Interviewer: The target is an archease domain-containing protein from Ignavibacteria.

Target sequence: MELRLLEHPADVGIEINASSLKEAFEAAARGMMSIIVEDLPPDGTKTPTHLIRSIEVDGIDGENLLVNWLSEVLYLYDAEKLITVRADITGFTATSLRAMLHLEQLHPAVHHPRLDVKAVTYHQIVAEVGETSARVRVFFDI

Starting binder: QRLLTFEEMAEALEETNGEDAEEFEEYAEALASAGITIRIYVPDDTDESEIARLAQAFLRFLESIAERRQ

Folding the sequences together gives this model.
């Protein structure tokens, strides 16, 4: 019996400890994009295809917010072919965020795929706030 | 899943580009001094070529976080 086949394909995960949950969410978006695309431009690099977009994301708790956040970033890549090179979260509560996304149009001659991320998962999801630090952990189905 | 250790990543980077291995260690130390630590988890059966590609991704990720804080 192959009971684990559907739940055990290759997963990649990241865990980030930072000074705030906001910083951890920003870093997680960049981390996910680094898994997906080779040679992401450095933060603040201006290119002819650079775009800025504001988004709002809601969740029922921190973990759900994290998944919804990263899923929106993934959607922009999958559906709109936009690479998030930097995320500036400008408003952040326990159940919502607003961010300015610095985006680039995917160009196959410049941006080479590294790993195909199929979904952001709830596997071992963490979004915790301590007194002086915060921690996120998220796994991607690849 | 298993933790992809800093030692494994540094070794993979050294085999492709020794300057990358040095940068990796510098960025990791700088971020740790700022209270930022990052870990990567991979499938148990991840081969060496995939580890090398992920180590490069991780290096660029660390670089981006470190530059943002400057």
């Amino acid at each position: 019996m192959e009971l684990r086949l559907l739940e055990h394909p290759a997963d990649v995960g990241i865990e980030i400890n930072a000074s705030s949950l906001k910083e951890a969410f920003e870093a997680a978006a960049r981390g996910m994009m680094s898994i997906i695309v080779e040679d992401l431009p450095p933060d603040g690099t201006k290119t002819p295809t650079h775009l800025i977009r504001s988004i709002e994301v809601d969740g029922i708790d921190g973990e759900n917010l994290l998944v919804n956040w990263l899923s929106e970033v993934l959607y922009l890549y999958d559906a709109e072919k936009l690479i998030t090179v930097r995320a500036d979260i400008t408003g952040f509560t326990a159940t919502s965020l607003r961010a300015m996304l610095h985006l680039e149009q995917l160009h196959p001659a410049v941006h080479h795929p590294r790993l195909d991320v199929k979904a952001v998962t709830y596997h071992q999801i963490v979004a915790e706030v301590g007194e002086t630090s915060a921690r996120v952990r998220v796994f991607f189905d690849i | 899943q298993r933790l992809l250790t800093f030692e494994e990543m540094a070794e993979a980077l050294e085999e492709t580009n020794g300057e990358d291995a040095e940068e990796f260690e510098e960025y990791a130390e700088a971020l740790a001094s700022a209270g930022i630590t990052i870990r990567i988890y991979v499938p148990d059966d991840t081969d060496e070529s995939e580890i090398a590609r992920l180590a490069q991704a991780f290096l660029r990720f660390l670089e981006s976080i470190a530059e943002r804080r400057q």

Designer: Every structure and outcome here is computed; no binder has been made or tested.

Interviewer: The first trial pairs I40L with S64D. Does that favour or disfavour binding?

Designer: It is predicted to disfavour binding, so the starting design remains the baseline. Binder position 40, on the first strand, only grazes the target with either side chain. On the third helix, D64 trades serine's hydrogen bond to target R30 for a salt bridge. That looks attractive, so the contacts leave the loss unexplained.

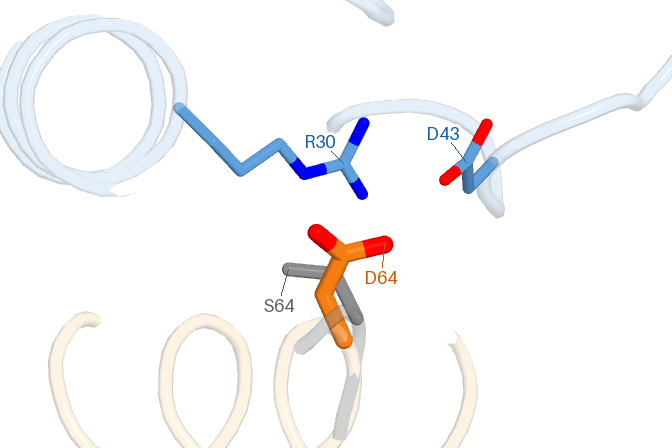
S64D beside target R30 and D43, with the old side chain gray, the new one orange and target residues blue. Throughout, dashed lines are the polar contacts of just the one model drawn; only those that persist from model to model count as bonds in the text.

Interviewer: After I40V and S64E, does the binder attach better?

Designer: No, it attaches less well in the prediction. E64 also pairs with target R30, but the smaller V40 reaches less of the target and the binder shifts. Binder R68 loses its hydrogen bond to the backbone of target A87, and binder R53 comes near the similarly charged target R114.

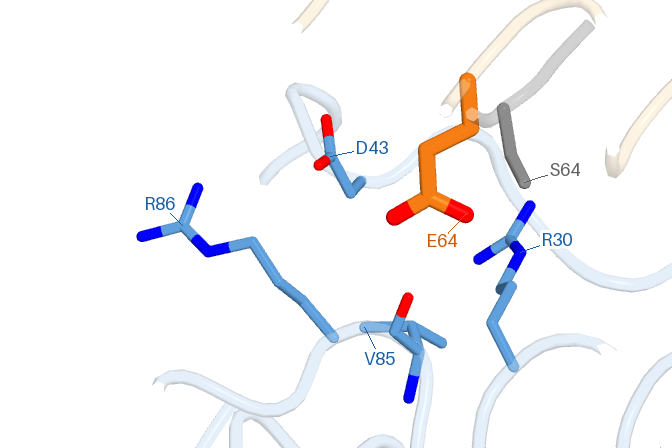
S64E with target R30, D43, V85 and R86.

Interviewer: Would binding suffer with E50Q and A57I?

Designer: No, predicted binding improves, and this becomes the baseline. Position 50 has no lasting contact either way. On the third helix, alanine 57 meets only target R114, whereas isoleucine also reaches S34 and I35. The larger hydrophobic side chain probably fills spare room, though E50Q may contribute.

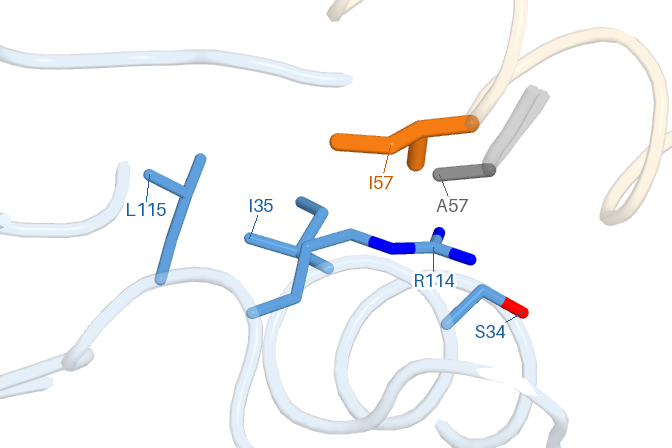
A57I with target S34, I35, R114 and L115.

Interviewer: Do I40M and Y41F bring stronger binding than that baseline?

Designer: Yes, stronger binding is predicted, and both carry forward. The flexible M40 rests against target V12, where isoleucine meets I14. F41 gives up tyrosine's contact with target E15, hydrogen bond included, but keeps the backbone bond to G13 and the packing against G13 and F139. Nonpolar contact seems to suffice here.

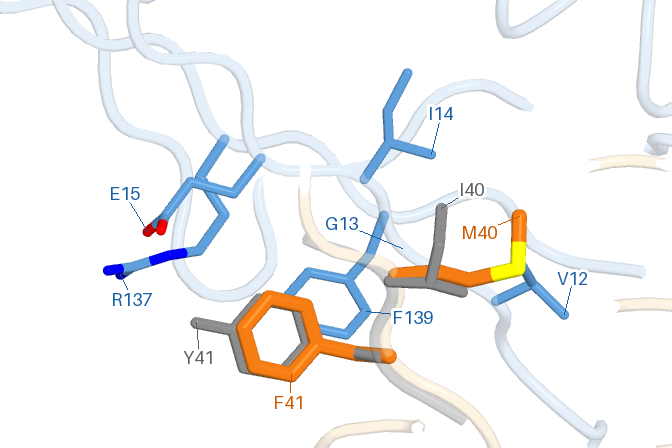
I40M and Y41F with target V12, G13, I14, E15 and F139.

Interviewer: Does the R39S and S64G variant enhance binding?

Designer: No, computed binding is essentially unaltered, so the baseline stays. Strand residue 39 loses its salt bridge to target E15 but keeps the backbone hydrogen bond, while G64 nearly lets go of target R30. Neither side chain appears essential.

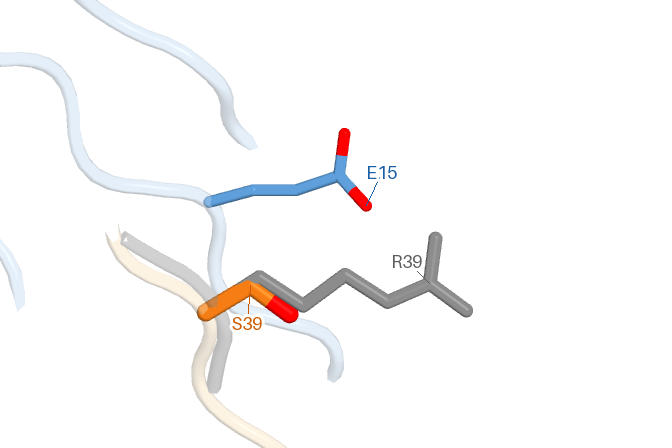
R39S beside target E15.

Interviewer: How do V42H and S64D together affect binding?

Designer: They strongly disfavour it in the model. Binder loop position 42 only brushes target D11, before and after, and D64 again bridges to target R30. The contacts don't explain such a drop. All three variants with an acid at 64 lose ground, which casts suspicion on it, although each carries another edit.

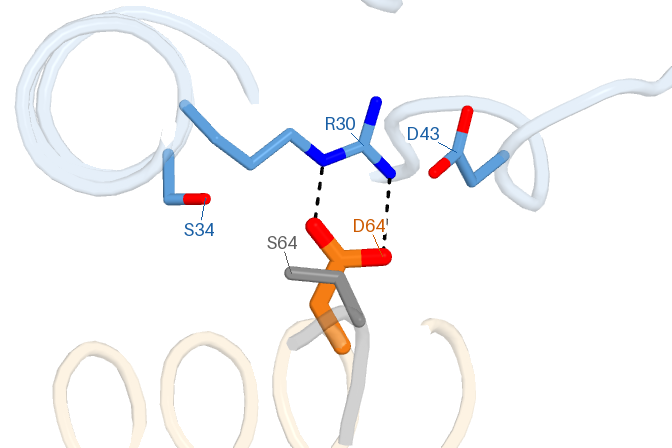
S64D with target R30, S34 and D43.

Interviewer: Is attachment better after D47S and R53M?

Designer: Yes, it is expected to be better, giving a new baseline. Loop position 47 makes no stable contact in either form. On the third helix, M53 still hydrogen bonds with target R114 and adds packing against L115. Replacing a positive charge near an arginine with a hydrophobic chain plausibly helps, but the two edits aren't separated.

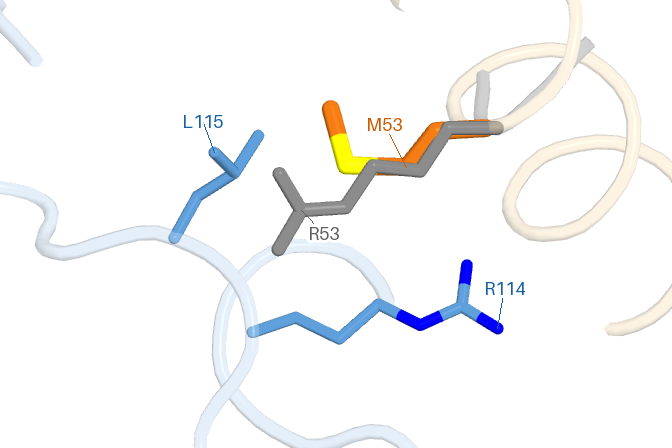
R53M with target R114 and L115.

Interviewer: If I36R and I57V are made, does binding suffer?

Designer: Yes, predicted binding suffers badly. In the binder loop before the strand, I36 packs against target A18, while arginine only skims N17 and A18. V57 keeps all of isoleucine's partners. I suspect the long, charged side chain at a nonpolar contact, though valine's smaller bulk could also matter.

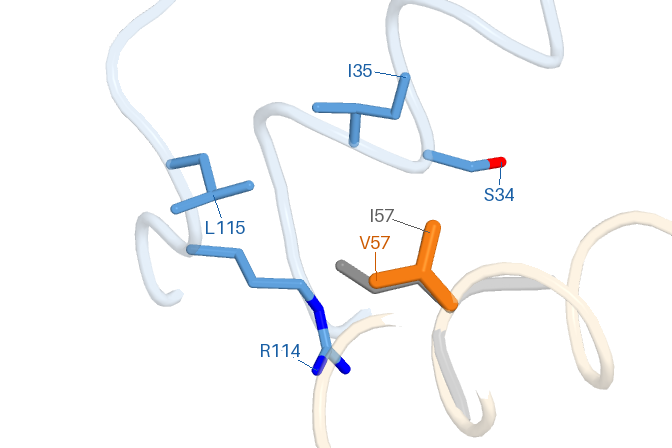
I57V with target S34, I35, R114 and L115.

Interviewer: Does R39S with L54Y give stronger binding?

Designer: No, modelled binding matches the baseline, which we keep. S39 again drops the salt bridge to target E15. Helix residue L54 hardly reaches target L115, while tyrosine packs against both L115 and V12. However, binder M40 loses target V12 and binder I57 loses target S34, so gains and losses may cancel.

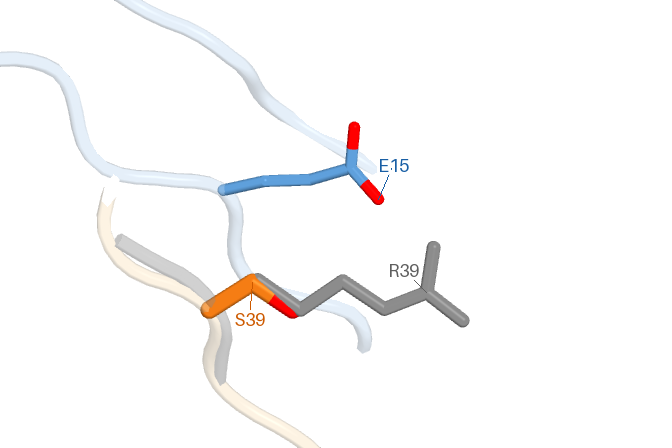
R39S next to target E15.

Interviewer: Do I38L and R39Y enhance binding?

Designer: No, they reduce predicted binding. L38 still sits against target I16, and Y39 keeps the backbone bond to target E15 while replacing the salt bridge with packing. Since variants with S39 tolerate losing that bridge, the likelier cause is tyrosine's bulk or leucine's different branching, which suits strands less well.

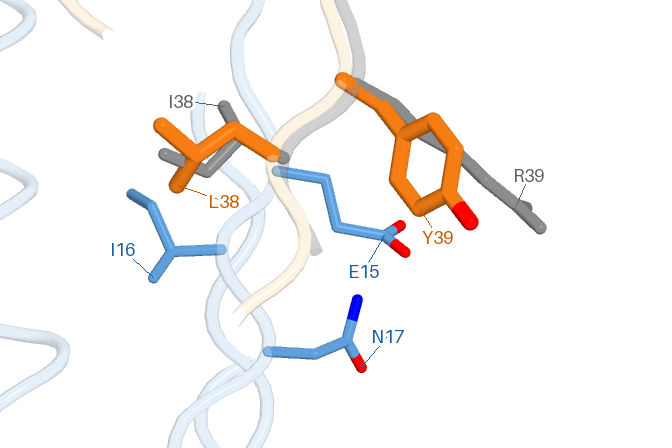
I38L and R39Y with target E15, I16 and N17.

Interviewer: Are I65L and E67A favourable or unfavourable?

Designer: Neither, by prediction, so they aren't kept. Both lie on the third helix. Leucine covers target A27 as isoleucine does, and A67 gives up only a glancing contact with target P42.

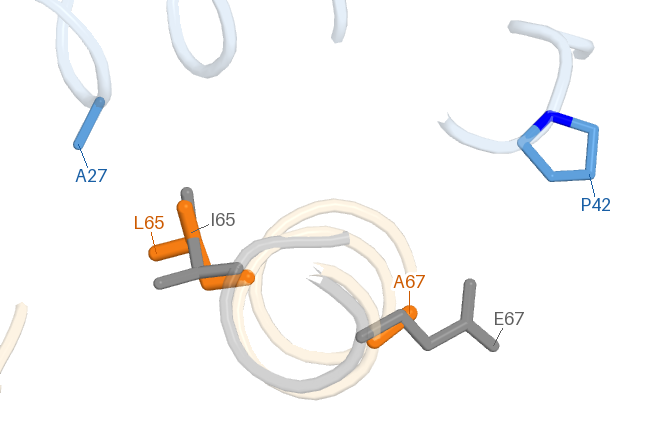
I65L and E67A with target A27 and P42.

Interviewer: Does the binder attach better with R68A and R69K?

Designer: No, it is expected to attach about as before, and the baseline stands. At the helix's end, K69 preserves the salt bridge to target E23. A68 loses bridges to target E26, D43 and D88, plus the hydrogen bond to A87. Those may be worth little because water competes for them, or because nearby target R86 repels the arginine.

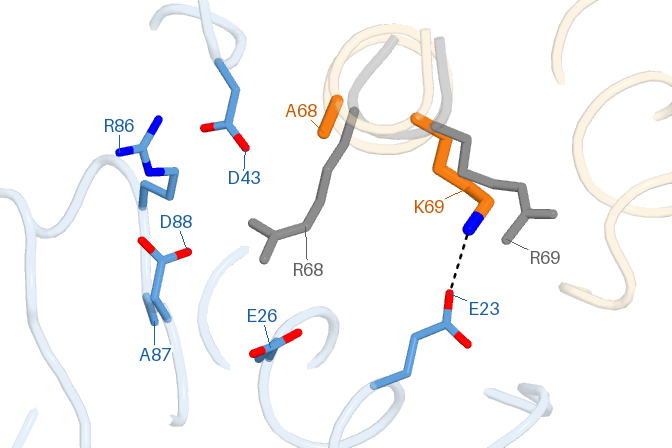
R68A and R69K with target E23, E26, D43, R86, A87 and D88.

Interviewer: Would Q1S and Q56K harm binding?

Designer: No, computed binding holds steady, with no change of baseline. At the binder's N-terminus, serine loses glutamine's hydrogen bonds to target D11 and H123 and most of its contact with F139. Helix position 56 loses a faint touch on target R114. These contacts seem peripheral.

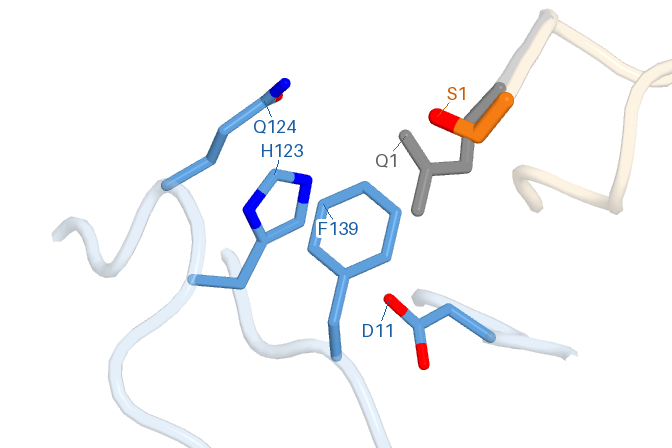
Q1S with target D11, H123, Q124 and F139.

Interviewer: Does stronger binding result from F41Y and R68E?

Designer: No, the prediction matches the baseline, so neither is adopted. Y41 regains its hydrogen bond to target E15, while E68 exchanges arginine's contacts for a salt bridge to target R30. Even charge reversal appears tolerated at 68. With either ring apparently acceptable at 41, M40 may account for the earlier gain.

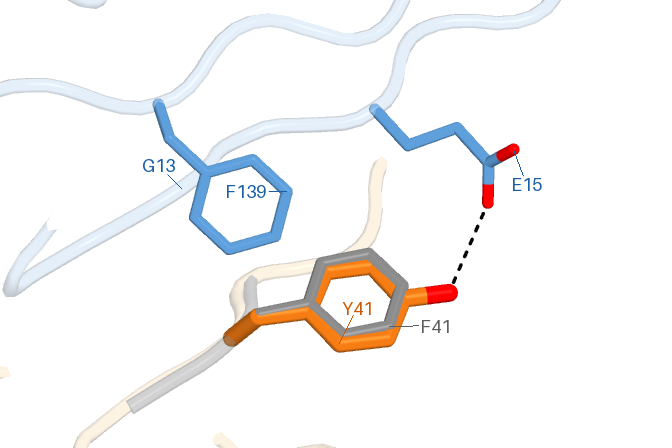
F41Y with target G13, E15 and F139.

Interviewer: Does the I36V and I38Q variant enhance binding?

Designer: No, it sharply reduces modelled binding. V36 no longer packs against target A18, and binder M40 loses target V12. Q38 still meets target I16, but presses a polar amide against a hydrophobic side chain, probably shedding water without gaining a hydrogen bond in return.

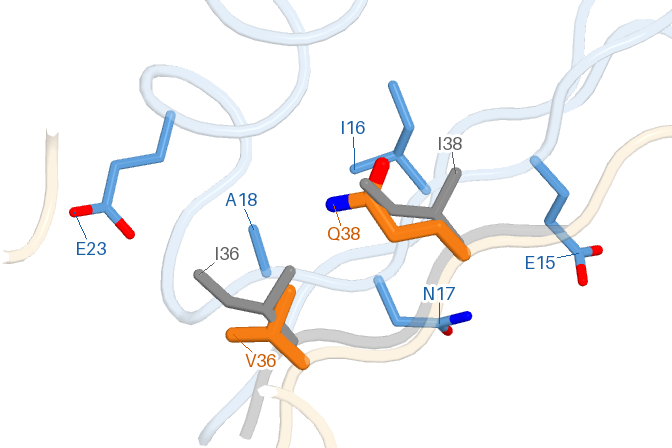
I36V and I38Q with target E15, I16, N17, A18 and E23.

Interviewer: Which way do G35S and F61S move binding?

Designer: They are predicted to disfavour it heavily. Loop position 35 only skirts the target either way. On the third helix, F61 lies across target A27, R30 and G31, whereas serine scarcely reaches G31 and S34. Binder I57 and S64 lose some packing too. Small alanine and glycine leave room on the target's helix that the ring probably needs to fill.

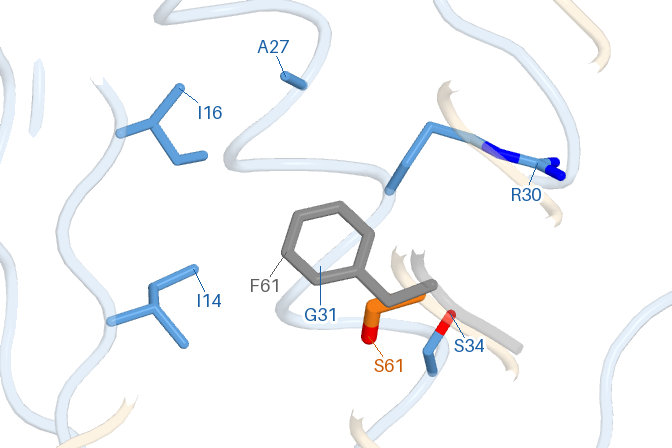
F61S with target I14, I16, A27, R30, G31 and S34.

Interviewer: After I36V and D45L, is attachment better?

Designer: No, predicted attachment is about the same, and we keep the baseline. V36 again loosens the contact with target A18, and loop position 45 loses a marginal one with target H8. Valine thus seems acceptable at 36, pointing to I38Q as the main problem in their earlier pairing.

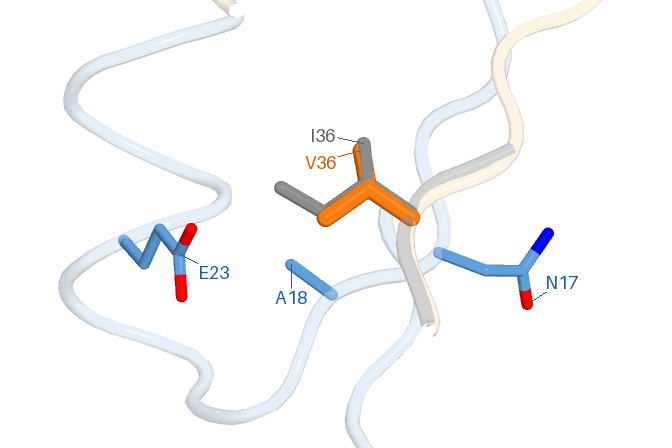
I36V with target N17, A18 and E23.

Interviewer: Would binding suffer from I38V and F61Y?

Designer: No, it is expected to hold steady, leaving the baseline in place. V38 keeps a branched, nonpolar contact with target I16. Y61 retains the ring's packing and adds a hydrogen bond to the backbone of target A27, though binder I65 loses contact with that residue.

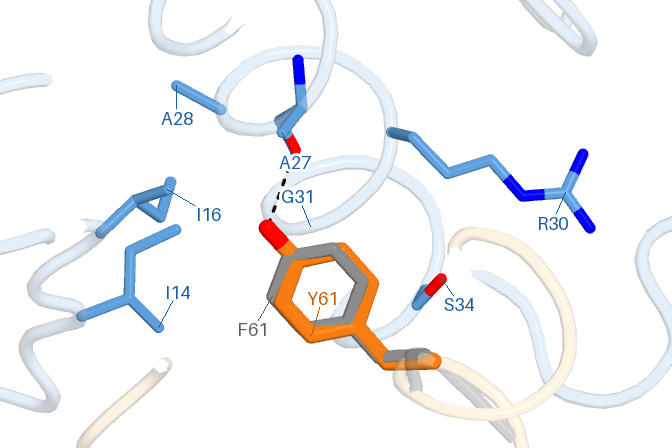
F61Y with target I14, I16, A27, A28, R30, G31 and S34.

Interviewer: Which design is best overall?

Designer: The one carrying I40M, Y41F, D47S, E50Q, R53M and A57I, predicted to bind far better than the start, with a confidently modelled interface.

Final binder: QRLLTFEEMAEALEETNGEDAEEFEEYAEALASAGITIRMFVPDDTSESQIAMLAQIFLRFLESIAERRQ

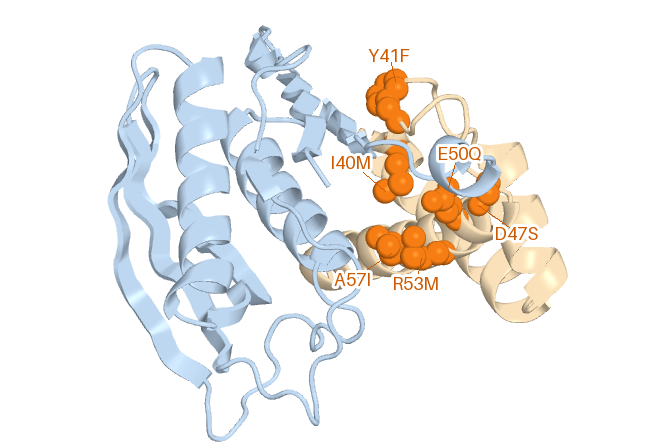
The final complex, with the target pale blue, the binder pale orange and side chains that differ from the start as orange spheres.

Interviewer: What does this target want from a binder?

Designer: The predictions favour a strand and a helix with well-fitted hydrophobic side chains, though paired edits make individual credit uncertain. The backbone at binder positions 37, 39 and 41 pairs with target N17, E15 and G13. Around it, they favour isoleucine or valine at 36 and 38, methionine at 40 against target V12, and an aromatic ring at 41 against target F139.

On the helix, they favour methionine at 53 against target L115, isoleucine at 57 against target S34, I35 and R114, and phenylalanine or tyrosine at 61 over target A27 and G31. The salt bridges from binder 39 and 68 appear dispensable.

They argue most against arginine at 36, glutamine at 38 and serine at 61. Acids at 64, histidine at 42 and the L38–Y39 combination also look best avoided.